# Designing a nanobody against a DUF6894 family protein

The target, a DUF6894 family protein from Methylobacteriaceae: MSRYFFDINDGNLLRDEVGRDLEGGEIMRAEALQVAASLMQAEAGDAKETAFVLTVRNETGGECLRIRLVCQVEDFPAHSA

The starting nanobody: EVQLVESGGGLVQTGGSLRLSCTASGSISRFFAMGWYRQVPGTQYELVAGIISGVLKQYEDSVKGRFTISRDNAKNTLYLQMNSLKPEDTGMYYCAGRIRREPLKSWGQGTQVTVSS

The target's site spans a helix (Val35, Leu39, Ala42, Glu43), strands (Arg3, Phe6, Ile8, Arg20) and loop residues (Asp10, Asn12, Leu14, Asp16, Glu17, Val18). Numbering is sequential along each chain, not by an antibody scheme. Every structure and binding effect here is computed rather than measured.

## CDR2 and CDR3 at the helix and loop

Q: Will S53A let the starting nanobody engage the target more strongly?

A: No, less strongly, by prediction. Ser53 in the binder's CDR2 rests against target Glu43 and hydrogen-bonds to it. Alanine lacks the hydroxyl, which may explain why this design has no reliable pose.

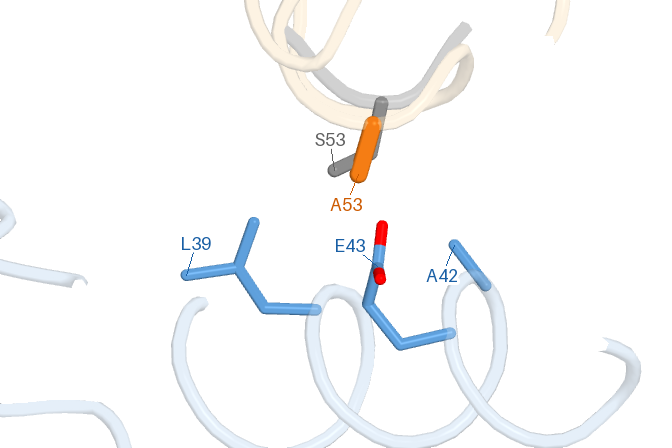
S53A beside target Leu39, Ala42 and Glu43, with the old side chain gray, the new one orange and target residues blue. The close-ups each come from a single predicted structure, whose polar contacts are dashed; the text goes by what most predictions agree on, which may be fewer bonds.

Q: True or false: relative to the running best, R100K/P103Q would favor binding.

A: True, as modelled, and both mutations carry forward. Binder Lys100 keeps arginine's salt bridge to target Glu43 but loses its packing. Where proline only grazes target Asn12, Gln103 packs and hydrogen-bonds. That bond may help, though neither mutation is tested alone.

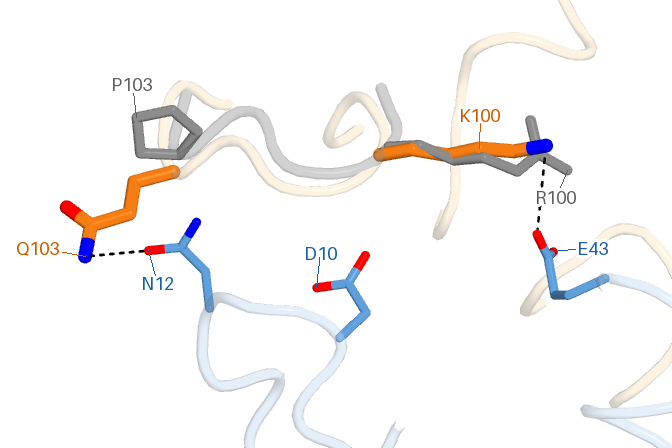
R100K/P103Q with target Asp10, Asn12 and Glu43.

Q: What is the net effect on binding when the running best takes R98A?

A: A large predicted loss. Binder Arg98 forms a salt bridge with target Asp10 and a hydrogen bond to the backbone of target Asn12. Alanine can make neither and leaves the pose uncertain, suggesting that arginine anchors CDR3.

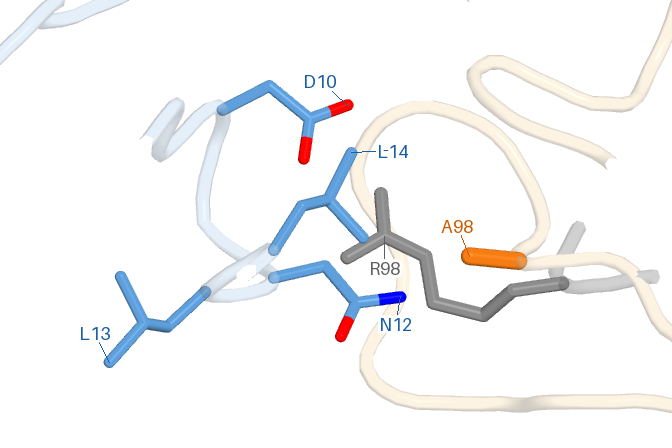
R98A with target Asp10, Asn12 and Leu14.

## Around the hydrophobic patch

Q: How does the F32Y design compare with the running best in affinity?

A: It is predicted to fall far short. Phe32 in the binder's CDR1 nestles among target Ile8, Asp10, Leu14 and Glu43. With tyrosine no dependable complex emerges, perhaps because the added hydroxyl lacks room.

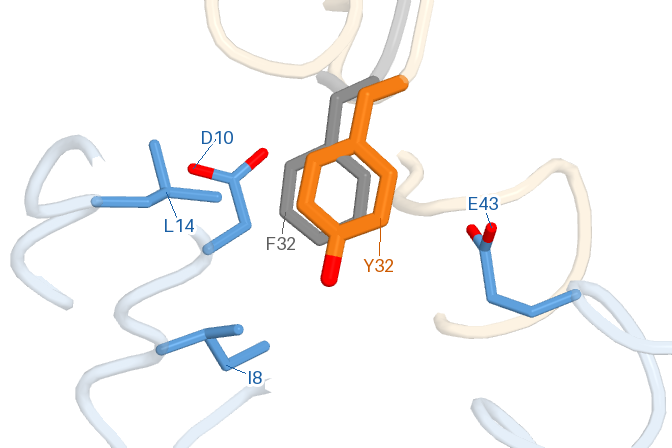
F32Y with target Ile8, Asp10, Leu14 and Glu43.

Q: Will Q58W let the binder engage the target more strongly?

A: No, much less strongly in the prediction. Gln58 in CDR2 hydrogen-bonds to target Asp16 and lies against target Val18. The tryptophan design cannot be placed reliably, and its bulky ring probably suits this partly polar spot poorly.

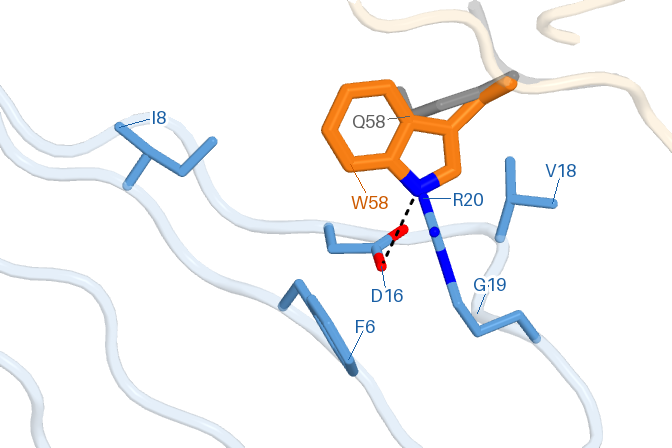
Q58W with target Asp16, Val18 and Arg20.

Q: True or false: I52H/L56I would favor binding over the running best.

A: False; it is expected to disfavor binding heavily. In CDR2, Ile52 touches target Ile8, Leu14 and Leu39, while Leu56 meets target Val35 and Leu39. The new pose is unresolved. Polar histidine may be a poor partner for these oily residues, but either mutation could be responsible.

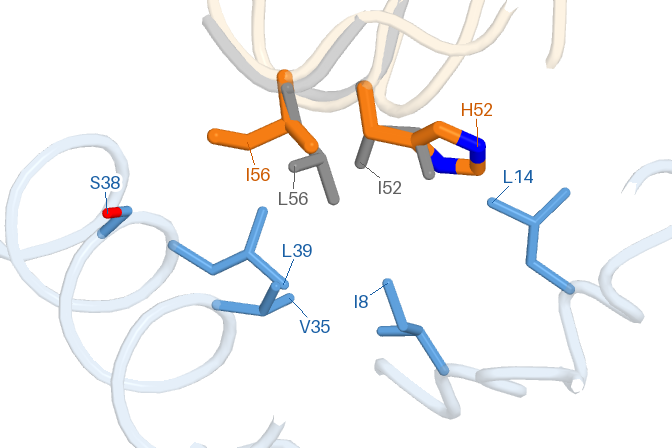
I52H/L56I laid onto the earlier design's pose, with target Ile8, Leu14, Val35 and Leu39.

## CDR3 along the loop

Q: What is the net effect of R101K/L104E on binding?

A: A large computed loss. Binder Arg101 makes backbone hydrogen bonds with target Asp10 and Asn12 and leans on the former, while binder Leu104 has no steady target contact. The design yields no trustworthy pose. Lysine could keep backbone bonds, so the contacts leave this loss unexplained.

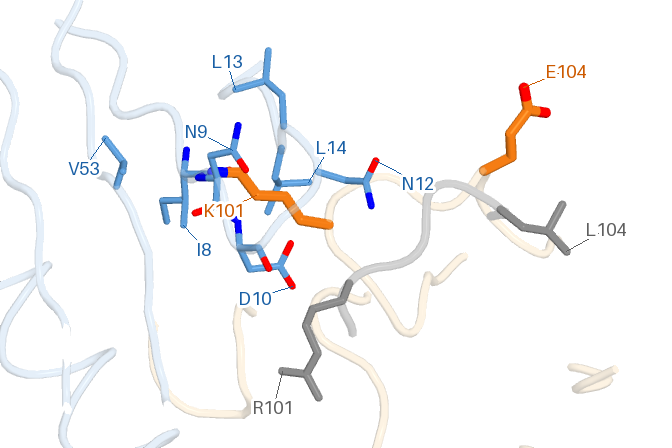
R101K/L104E laid onto the earlier design's pose, with target Asp10, Asn12 and Leu13.

## CDR2 between strands and helix

Q: How does the L56W design compare with the running best in affinity?

A: It is predicted to outperform it and becomes the running best. Binder Leu56 touches only the target's helix, at Val35 and Leu39. Trp56 keeps target Val35 and reaches target Phe6, Ile8 and Arg20, so its broad ring appears to bridge helix and strands. Binder Gln58 also gains a hydrogen bond to target Arg20.

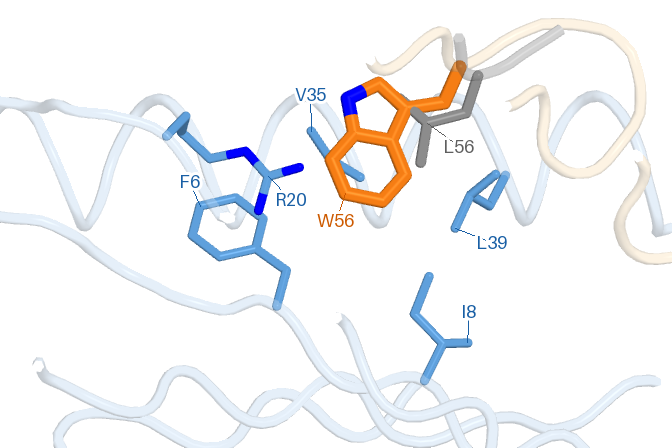
L56W with target Phe6, Ile8, Arg20, Val35 and Leu39.

Q: Will W56A/Y59W let the binder engage the target more strongly?

A: No, far less strongly, as modelled. Alanine cannot cover the surface that binder Trp56 spans, whereas binder Tyr59 only brushes target Val18. Losing the ring at position 56 is the likelier cause, but the mutations come together and the new pose is uncertain.

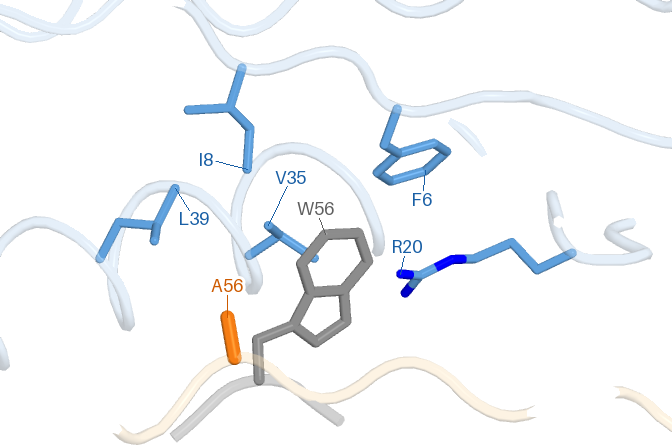
W56A with target Phe6, Ile8, Arg20 and Val35.

Q: True or false: relative to the running best, S53F/Y59V would favor binding.

A: False; predicted binding drops sharply. Phenylalanine removes binder Ser53's hydrogen bond to target Glu43, and valine replaces a tyrosine that scarcely meets target Val18. No convincing complex results, and the two effects cannot be separated.

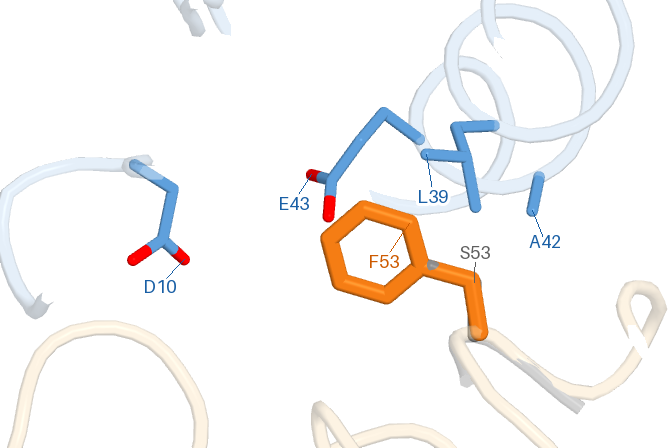
S53F with target Leu39, Ala42 and Glu43.

Q: What is the net effect on binding of S53Y alone?

A: A large predicted loss. Tyrosine has a hydroxyl, but holds it much farther from the backbone than serine does. The design finds no clear pose, plausibly because a ring does not fit beside target Glu43.

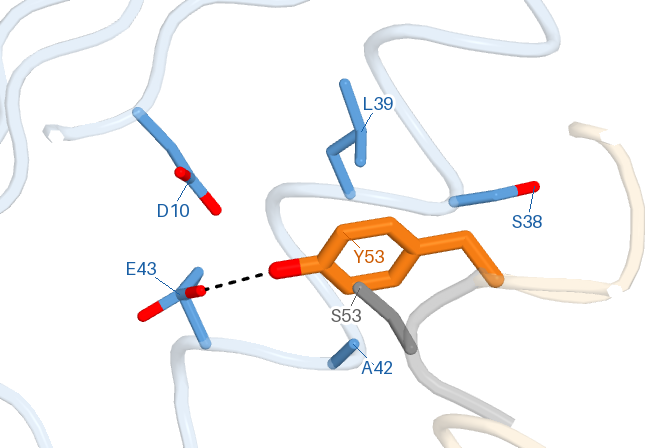
S53Y with target Ser38, Leu39, Ala42 and Glu43.

Q: How does S53W/V55H compare with the running best in affinity?

A: It falls far short in the prediction. Tryptophan replaces the serine bonded to target Glu43, and histidine replaces the valine resting on target Ala42. Crowding against the helix is plausible, though there is no reliable pose to show it.

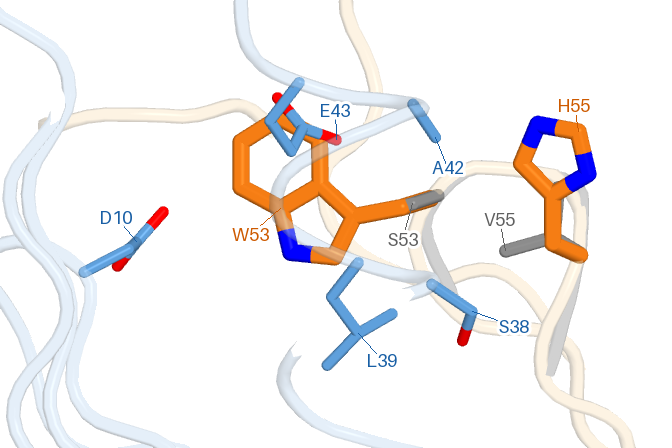
S53W/V55H laid onto the earlier design's pose, with target Leu39, Ala42 and Glu43.

## Around target Leu14 and Glu43

Q: Will I52Y/R98K let the binder engage the target more strongly?

A: No, computed binding is far weaker. Tyrosine adds bulk where binder Ile52 meets target Ile8, Leu14 and Leu39. Lysine keeps binder Arg98's charge but may not hold both target Asp10 and Asn12. The pose is undetermined, and either change could be at fault.

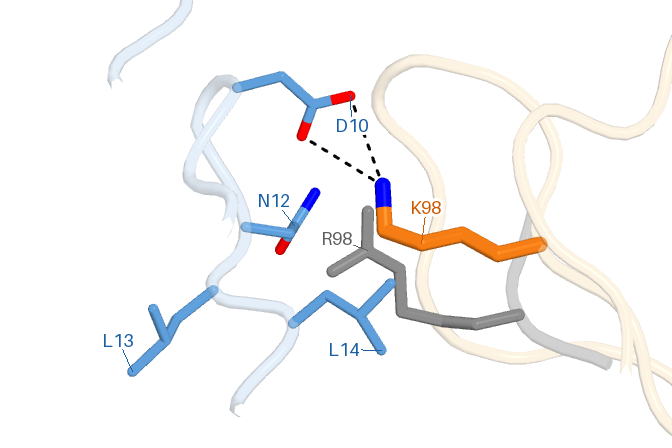
R98K with target Asp10, Asn12 and Leu14.

Q: True or false: A33F/I52V would favor binding over the running best.

A: True, by prediction, and both mutations are kept. Phe33 in CDR1 meets target Leu14, as alanine does, but offers more hydrophobic surface. Binder Val52 keeps target Leu14 and Leu39 while giving up target Ile8. Elsewhere, binder Tyr37 now packs against target Glu17, and binder Lys100 against target Glu43. The smaller valine may make room for the ring, but the credit belongs to the pair.

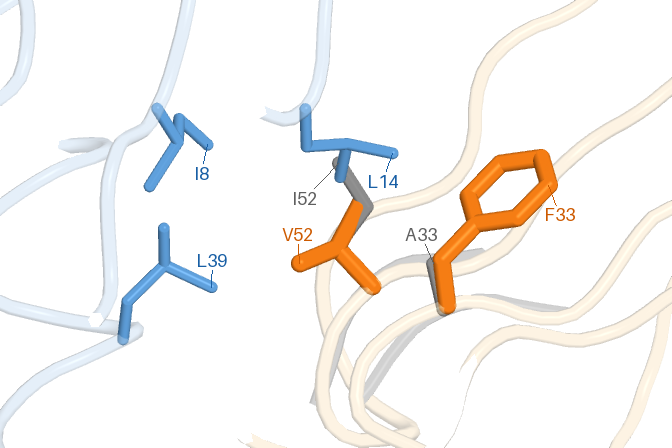
A33F/I52V with target Ile8, Leu14 and Leu39.

Q: What is the net effect on binding when the running best takes S53T/Q103R?

A: A predicted net loss. Binder Thr53 touches target Leu39 and Glu43 but lacks serine's hydrogen bond, and binder Phe32 loses contact with that glutamate. Binder Gln103 by now only skims target Asn12, as does the arginine replacing it.

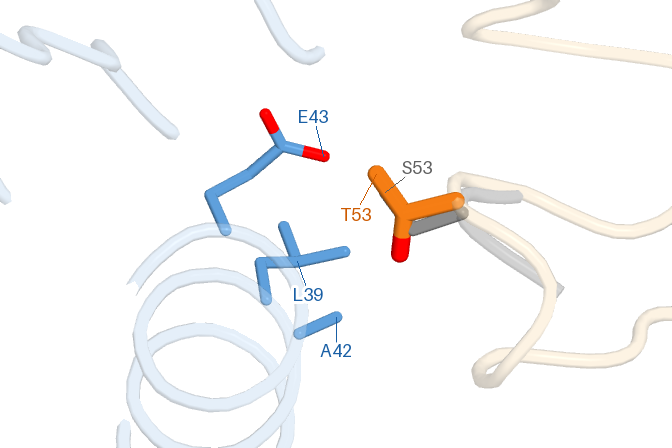
S53T with target Leu39, Ala42 and Glu43.

Q: How does S53T alone compare with the running best in affinity?

A: It falls short, as modelled. Again the hydrogen bond to target Glu43 disappears, along with binder Phe32's contact there. Threonine therefore suffices for a loss, perhaps because its extra methyl group displaces the hydroxyl.

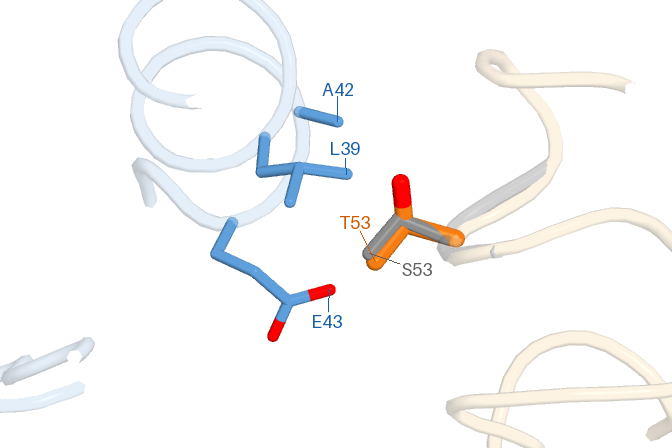
S53T beside target Leu39, Ala42 and Glu43.

Q: Will F32D/F33L let the binder engage the target more strongly?

A: No, far less strongly, by prediction. Both CDR1 rings covering target Leu14 are removed, and no credible pose remains. Aspartate also brings negative charge near target Asp10 and Glu43, so repulsion may compound the lost packing.

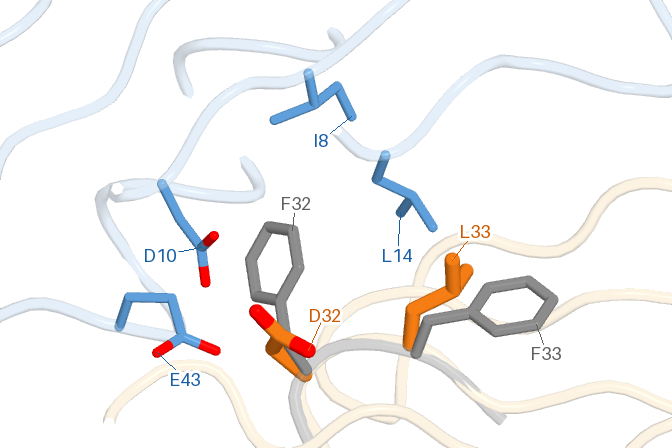
F32D/F33L laid onto the earlier design's pose, with target Ile8, Asp10, Leu14 and Glu43.

## The whole interface

The best design carries A33F/I52V/L56W/R100K/P103Q. Its interface is confidently modelled, and it is predicted to bind far better than the start.

Its sequence: EVQLVESGGGLVQTGGSLRLSCTASGSISRFFFMGWYRQVPGTQYELVAGIVSGVWKQYEDSVKGRFTISRDNAKNTLYLQMNSLKPEDTGMYYCAGRIKREQLKSWGQGTQVTVSS

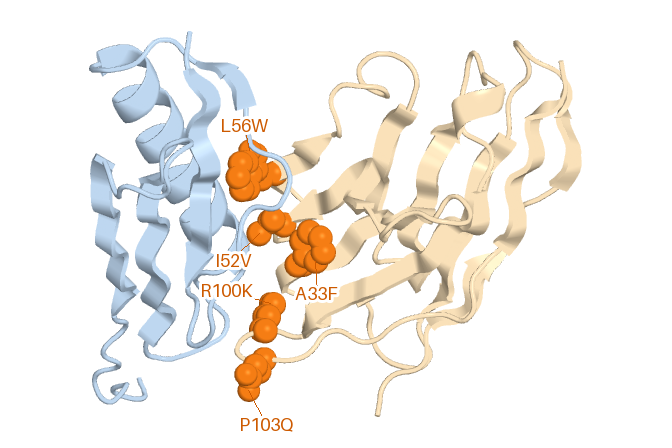
The final complex, with the target pale blue, the binder pale orange and side chains that differ from the start as orange spheres.

The predictions favor a binder with fitted hydrophobic side chains: Phe32 over target Ile8 and Leu14, Phe33 paired with a compact Val52 around target Leu14, and a broad Trp56 between the target's helix and strands.

Around these, they favor polar partners for the target's charges. Binder Arg98 pairs with target Asp10, while a small Ser53 and a positive Lys100 meet target Glu43. Binder Gln58 bonds to target Arg20, and binder Arg101 lines the target's loop. Binder Tyr37 and Lys105 at target Glu17, and binder Asp61 at target Arg3, add contacts whose worth is untested.

The predictions disfavor replacing binder Ser53, even with threonine, as well as alanine at binder position 98, tyrosine at 32 and tryptophan at 58. On the weaker evidence of paired mutations, they also argue against rings at 52, an acid at 32 and alanine at 56.